Substitutions in an antibody Fv directed at ribosomal protein L17

The target was 50S ribosomal protein L17 from the Parcubacteria group: MKRGNIPKFGRTMDRRSAMHKALATALIEHGRIKTTEAKGKALVKFMSKLTRQAKKETISSKRELAKILGDKAIKQLATIMPKLSLKGGCVRLIRLGQRKSDAASMVFVELIENSVK

The starting Fv, numbered sequentially along each chain, was: VH: DVQLQESGPSLVKPSQTLSLTCSVTGDSKEVNHLSWIRKFPGNRLEYMGYVGSDDGARYNPSLKSRISITRDTSKNQYYLDLNSVTTEDTATYYCANANLDYWGQGTLVTVSA VL: DIVLTQSPATLSVTPGNSVSLSCRASQSIDFFLHWYQQKSHESPRLLIKFADELESGIPSRFSGSGSGTDFTLSINSVETEDFGMYFCQQPGWFLTTFGGGTKLEIK

Folding the sequences together gives this model.
Amino acid sequence: MKRGNIPKFGRTMDRRSAMHKALATALIEHGRIKTTEAKGKALVKFMSKLTRQAKKETISSKRELAKILGDKAIKQLATIMPKLSLKGGCVRLIRLGQRKSDAASMVFVELIENSVK
Amino acid sequence: DVQLQESGPSLVKPSQTLSLTCSVTGDSKEVNHLSWIRKFPGNRLEYMGYVGSDDGARYNPSLKSRISITRDTSKNQYYLDLNSVTTEDTATYYCANANLDYWGQGTLVTVSA
Amino acid sequence: DIVLTQSPATLSVTPGNSVSLSCRASQSIDFFLHWYQQKSHESPRLLIKFADELESGIPSRFSGSGSGTDFTLSINSVETEDFGMYFCQQPGWFLTTFGGGTKLEIK
Repeated sequence: MKRGNIPKFGRTMDRRSAMHKALATALIEHGRIKTTEAKGKALVKFMSKLTRQAKKETISSKRELAKILGDKAIKQLATIMPKLSLKGGCVRLIRLGQRKSDAASMVFVELIENSVK
Repeated sequence: DVQLQESGPSLVKPSQTLSLTCSVTGDSKEVNHLSWIRKFPGNRLEYMGYVGSDDGARYNPSLKSRISITRDTSKNQYYLDLNSVTTEDTATYYCANANLDYWGQGTLVTVSA
Repeated sequence: DIVLTQSPATLSVTPGNSVSLSCRASQSIDFFLHWYQQKSHESPRLLIKFADELESGIPSRFSGSGSGTDFTLSINSVETEDFGMYFCQQPGWFLTTFGGGTKLEIK
């Protein structure tokens, strides 16, 4: 994208960022969430970036994550982050089939660790 | 609950390797990652490093060339090896869980000729 | 690297009085600061998480405040069981650092 060619729909980008934050917050708080496959795939990608940033183990990475997540979520993440794998991915997606109301493809997204809580 | 217990020699000679064991009993699934911390005679604490459930380890940069933290999954045991010790390594050594809310009682190790 | 500087090194107090212990970080650490107590012949015990969150089972006379670089542990009406060492700690995701400690002793 050219530097001067900013998307006309800034609200759409803001809405998508808020959606990723809300989904990530729910995942961090509950360990597992149910959502559409499209949102689930986006969440897996978003969480992979977050955990990769956390694995850098710097104060700047903590500041970055605190800007992305709310205080409650970042505190919960700090509690569970040591339990997650250093060597592999931290999130997986489990396909559930279609929802009857609109035939949307549904998934679980869950953290890969022992037990959350 | 979870109980952590350090064991190993109380006296080590300079240039040798200090080797300690942390044994985990009770609800061991609450200990997914194990940390080693030491307290020097002047009451200063130093975080040494940890090993995780995937055997990944991270070490305090000040110790990185001398330290190894490992585990034996079959025994619920975790190990600290600190190479080439000097008298400055005299300290009480603790193991603790990842969040540092469960600690062992500590073991004093003296490095002396 | 983050350096945590605790002051004073020693604090003498008469039981019943209140005290405040200081921890200063070399750069902003937001609310990523914990407080520990260590009595003689005991292991460290977590008191306060994330600057101001009291750990379960810790008496309410303990409280924490601050953010950024300046943090305070307060003990309202010190009891004889409170004497010992107090450490601040900057939790990392994986690695962490401790302050130099404050010794709380009877006046």

All structures and binding effects described here were computed, and none was measured.

The first variant, VL Ile29Ser + Phe32Leu + Phe94Tyr, was predicted to bind worse than the starting design. Ser29 gave up the contact with target Ile59, and Leu32 reached target Ile74 but no longer Lys62. Tyr94 lost the contact with target Pro82 and the backbone hydrogen bond to Glu57. Reduced nonpolar contact was a plausible cause.

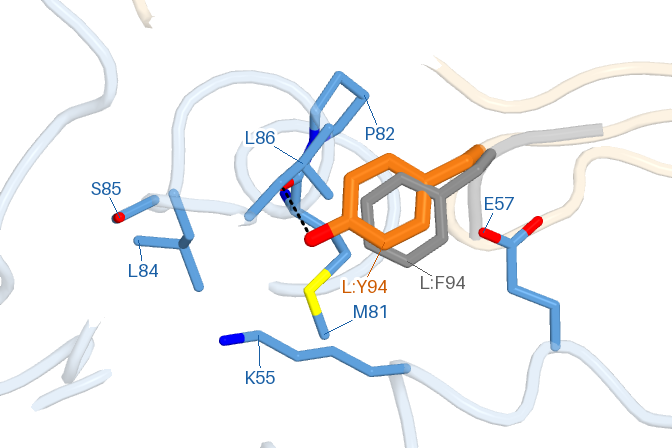
VL Phe94Tyr is shown near target Lys55, Glu57, Met81 and Leu86, with the old side chain gray, the new one orange and target residues blue. These views use one predicted model apiece and draw its polar contacts as dashes; a bond that most other predictions lack is treated as absent in the text.

VL Gln90Lys + Trp93Asp scored far below the starting design, and no reliable pose emerged. Gln90 had only grazed the target, whereas Trp93 had lain among its Ala54, Leu65, Ile74, Leu77, Ala78 and Met81. Placing a carboxylate in such nonpolar surroundings may have been costly.

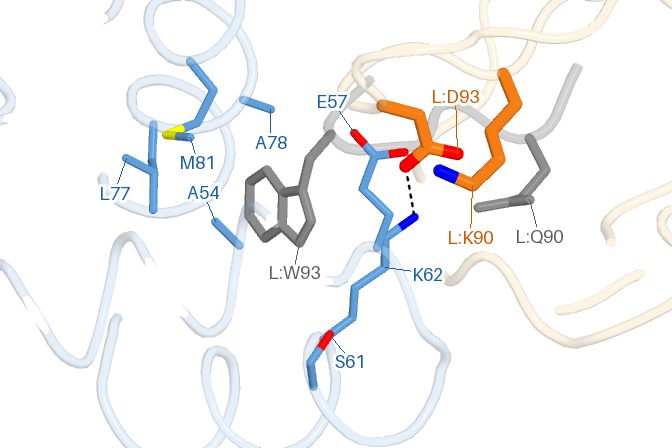
VL Gln90Lys + Trp93Asp is shown with target Ala54, Lys62, Leu77 and Met81.

With VH Asp54Asn + Ala57Phe + Asn99Asp, predicted binding was worse. Asn54 still hydrogen-bonded to target Ser85, but lost the bonds that the aspartate had made to the backbone of Leu86 and Lys87, perhaps because an amide accepts them less well than a carboxylate. Neither Phe57 nor Asp99 found a firm partner.

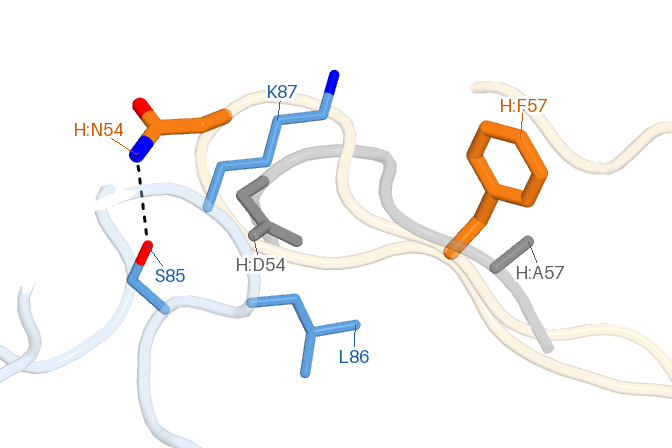
VH Asp54Asn + Ala57Phe is shown beside target Ser85, Leu86 and Lys87.

VH Arg58Trp + VL Ile29Val + Phe31Leu also scored below the starting design. Arg58 had donated a hydrogen bond to the backbone of target Lys55, while tryptophan made no lasting contact. Val29 still met target Ile59, but Leu31 touched only Lys75, where the broader phenyl ring had also covered Asp71 and Ile74.

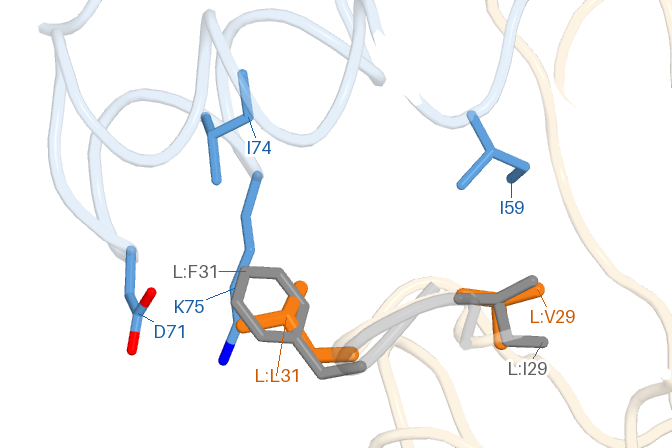
VL Ile29Val + Phe31Leu is shown with target Ile59, Asp71, Ile74 and Lys75.

VL Ser28Glu + Glu53Asp + Pro91Glu was predicted to bind far worse and could not be placed reliably. The backbones of Ser28 and Pro91 had bonded to target Arg63 and Lys62, and Glu53 had formed a salt bridge with Lys75. Adding acids near basic residues was evidently not enough, though the source of the damage was unclear.

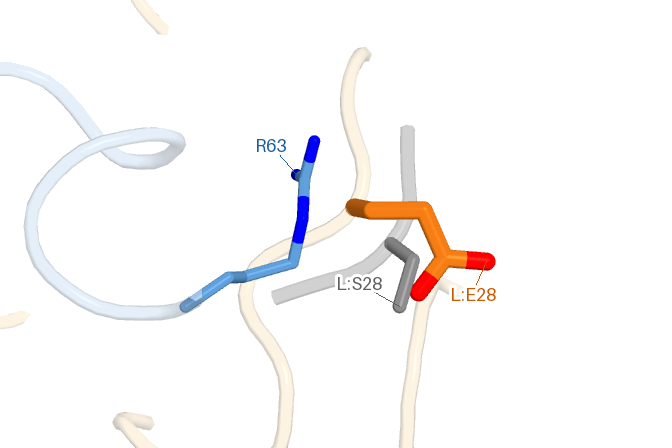
VL Ser28Glu is shown beside target Arg63.

VL Gly92Lys + Trp93Phe + Leu95Arg fell far below the starting design. Lys92 reached target Pro82, but Phe93 lost Leu65 and Ile74, and neither it nor Arg95 kept its backbone bond to target Glu57. Long, charged side chains may have distorted this CDR-L3 loop.

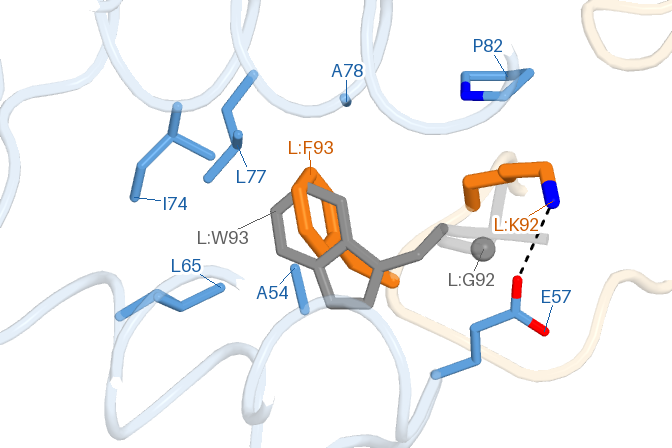
VL Gly92Lys + Trp93Phe is shown with target Ala54, Glu57, Leu77 and Pro82.

VH Asp55Gly + VL Ser28Gly scored level with the starting design. VH position 55 only brushed target Lys87 with either residue, and VL position 28 bonded to target Arg63 through its backbone, as glycine still could. The starting sequence remained the working design.

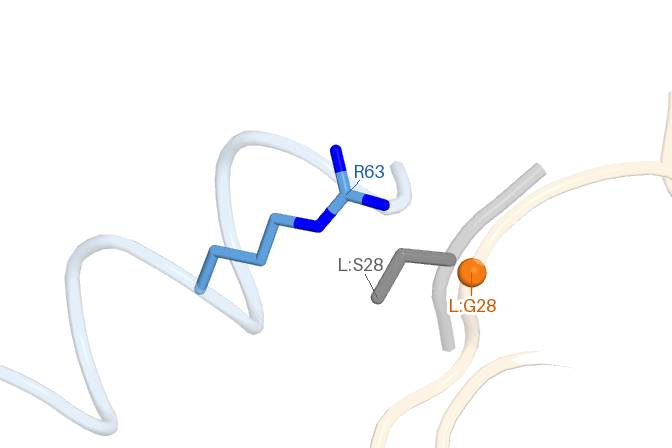
VL Ser28Gly is shown next to target Arg63.

For VH Tyr50Arg + VL Phe31Tyr, predicted binding was again about the same. Arg50 traded contact with target Leu86 for a hydrogen bond to the Pro82 backbone. Tyr31 kept the ring's contacts and added a bond to target Asp71. New hydrogen bonds must replace bonds to water, which may explain why they brought no net gain. The variant was not kept.

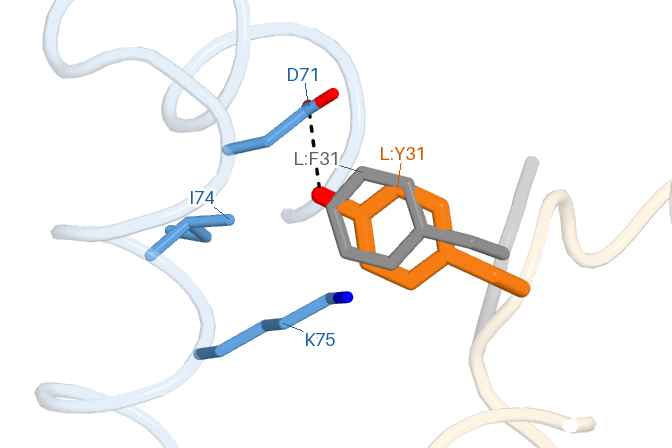
VL Phe31Tyr is shown with target Asp71, Ile74 and Lys75.

VH Tyr50Ile + Ser53Ile + VL Leu95Tyr scored about even with the working design and was set aside. Ile53 rested against target Asn114, Ser115 and Val116, where serine had made no steady contact, but Ile50 lost Leu86, so gain and loss may have cancelled. Tyr95 preserved the backbone bond to target Glu57.

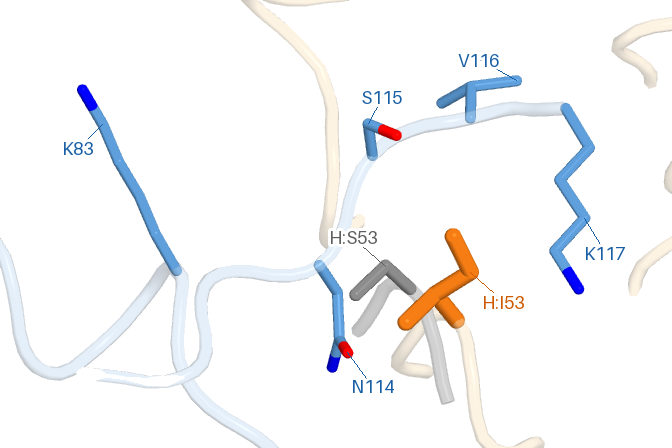
VH Ser53Ile is shown near target Asn114, Ser115 and Val116.

VH Ser53Tyr + VL Pro91Ile was predicted to bind better and became the working design. Tyr53 lay against target Leu84, Ser85 and Ser115, covering loop surface that serine had left unused. Ile91 kept the backbone bond to target Lys62, and nearby VL Trp93 gained a bond to Ser61. Either substitution could have contributed.

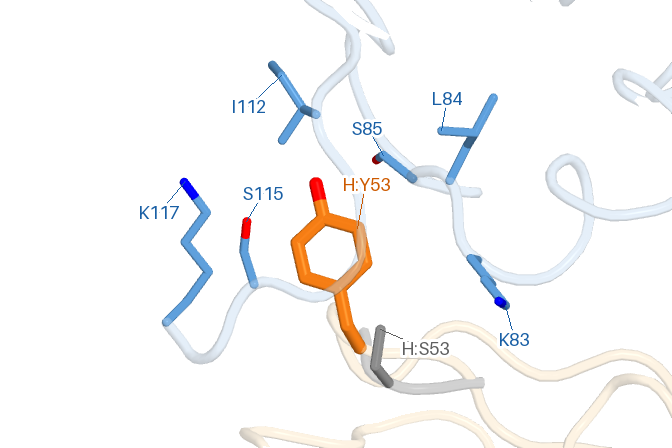
VH Ser53Tyr is shown with target Leu84, Ser85 and Ser115.

VH His33Asp + VL Trp93Asn scored far below this new working design, without a dependable pose. His33 had leaned against target Pro82 and Lys83 and bonded to the Pro82 backbone, while Trp93 had occupied the nonpolar pocket. Both rings gave way to small polar groups at once, so their effects could not be separated.

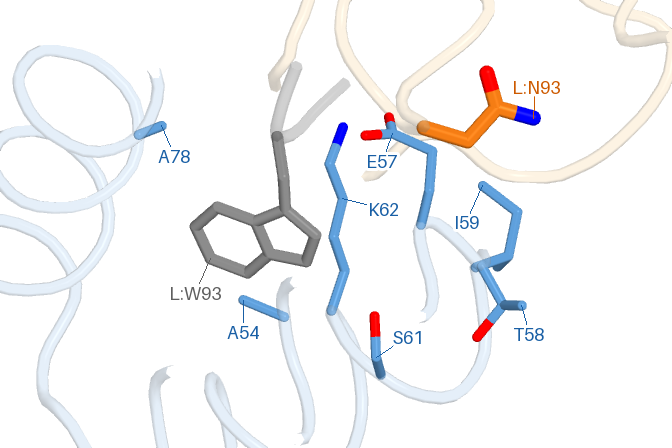
VL Trp93Asn is shown near target Ala54, Glu57, Lys62 and Ala78, with the variant laid onto the earlier design's pose.

VH Asp55Gly + VL Trp93Thr was predicted to bind better and was carried forward. Gly55 made no steady contact, and Thr93 left the pocket, only skimming target Glu57, Ile59 and Lys62. The Fv shifted: VH Glu30 paired with target Lys83, VH Tyr50 bonded to Glu57 and VL Ser28 gained a side-chain bond to Arg63, while VH His33 and Asp54 lost their bonds to Pro82 and Ser85. The tryptophan was therefore dispensable, and the gain probably arose from the new pose.

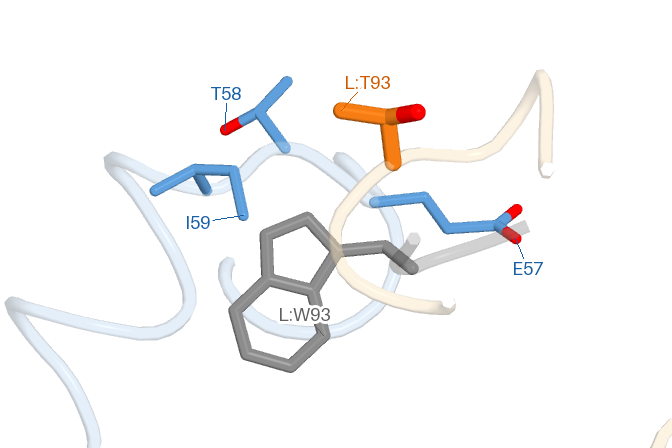
VL Trp93Thr is shown with target Glu57, Thr58 and Ile59, with the old binder laid onto the new pose.

VH Tyr53Lys + Arg58Asp scored far below the working design, and the pose moved again. Lys53 touched target Asn114, as the tyrosine had after the previous shift. Arg58, however, had by then formed a salt bridge with target Glu57, and aspartate made no contact. Charge repulsion was a likely contributor, and the bond from VH Tyr50 to Glu57 disappeared too.

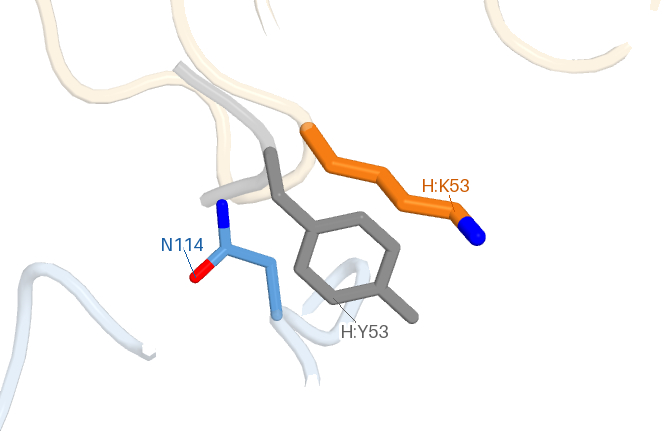
VH Tyr53Lys is shown beside target Asn114, with the old binder laid onto the new pose.

Predicted binding was worse for VH Glu30Ser + Asn99Tyr + VL Phe31Ile. Ser30 lost the salt bridge to target Lys83, Tyr99 exchanged a bond to the Thr79 backbone for contact with Pro82, and Ile31 no longer reached Asp71. VL Asp30 also parted from target Arg63. The added packing apparently did not repay these losses.

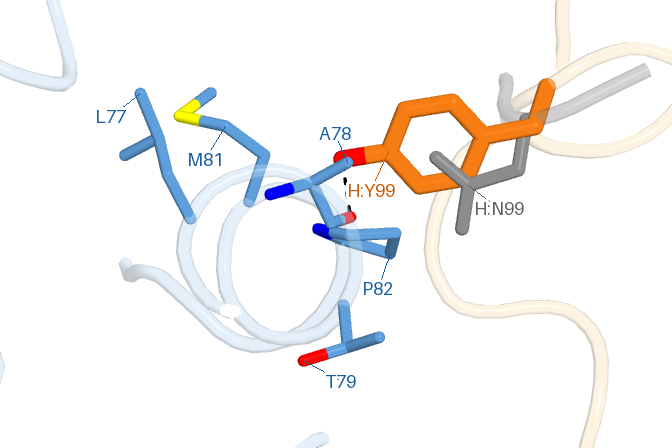
VH Asn99Tyr is shown with target Thr79, Met81 and Pro82.

VH His33Ala + Gly52Gln + VL Ile91Val scored above the working design and replaced it. Where glycine had made no steady contact, Gln52 hydrogen-bonded to the backbone of target Pro82, Leu84 and Leu86 and to Asn114. Its amide, both donor and acceptor, suited this loop, and Ala33, which largely withdrew from Pro82, may have made room for it. Val91 retained the backbone bond to target Lys62. VH Asp54 regained its bond to Ser85, although VH Glu30 lost its salt bridge to Lys83.

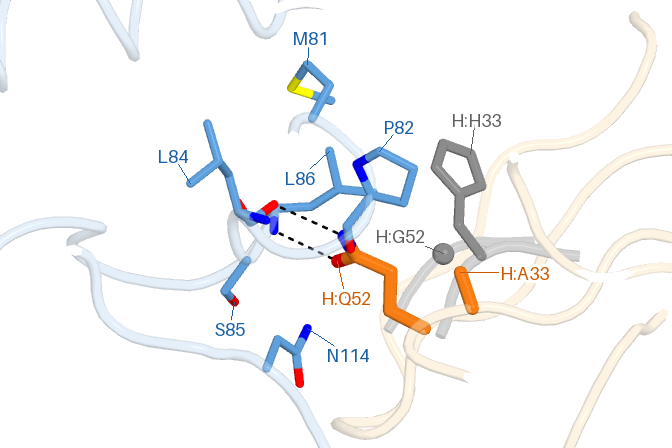
VH His33Ala + Gly52Gln is shown with target Pro82, Leu84, Ser85, Leu86 and Asn114.

VL Asp30Pro + Phe32Tyr was predicted to bind far worse. Asp30 had formed a salt bridge with target Arg63, which proline could not do, and proline may also have constrained the loop. Tyr32 lay against target Lys62 as phenylalanine had, though an unfavorable effect of its hydroxyl could not be excluded.

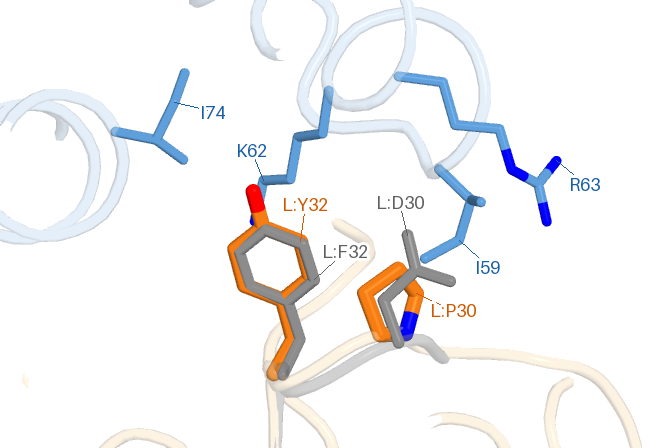
VL Asp30Pro + Phe32Tyr is shown with target Ile59, Lys62, Arg63 and Ile74.

The best design thus carried VH His33Ala + Gly52Gln + Ser53Tyr + Asp55Gly and VL Pro91Val + Trp93Thr. It was predicted to bind far better than the starting Fv, with a confidently modelled interface: VH: DVQLQESGPSLVKPSQTLSLTCSVTGDSKEVNALSWIRKFPGNRLEYMGYVQYDGGARYNPSLKSRISITRDTSKNQYYLDLNSVTTEDTATYYCANANLDYWGQGTLVTVSA VL: DIVLTQSPATLSVTPGNSVSLSCRASQSIDFFLHWYQQKSHESPRLLIKFADELESGIPSRFSGSGSGTDFTLSINSVETEDFGMYFCQQVGTFLTTFGGGTKLEIK

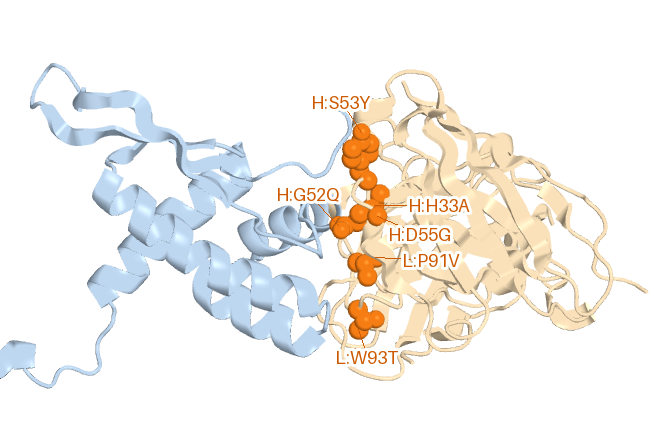
The final complex is shown with the target pale blue, the binder pale orange and side chains that differ from the start as orange spheres.

The predictions favored a binder that engaged two regions of the target. At Pro82 to Lys87 and Asn114 to Val116, they favored an amide at VH 52 and an aspartate at VH 54 for hydrogen bonding, with a bulky residue such as tyrosine at VH 53 and a small one at VH 33. In the other region, they favored matched charges: VH Arg58 with target Glu57, VL Asp30 with Arg63 and VL Glu53 with Lys75. Nonpolar VL Ile29, Phe31 and Phe32 covered target Ile59, Lys75 and Lys62, while the backbone of VL 91, 92 and 94 held Lys62 and Glu57.

Since substitutions were always combined, single assignments remained inferences. The predictions disfavored variants that put new charges into CDR-L3, an acid at VH 58, proline at VL 30 or aliphatic residues in place of the rings at VL 31 and 32. Filling the target's nonpolar pocket was not required: threonine at VL 93 appeared in the best design, although aspartate, asparagine and phenylalanine there appeared only in poorly scoring variants.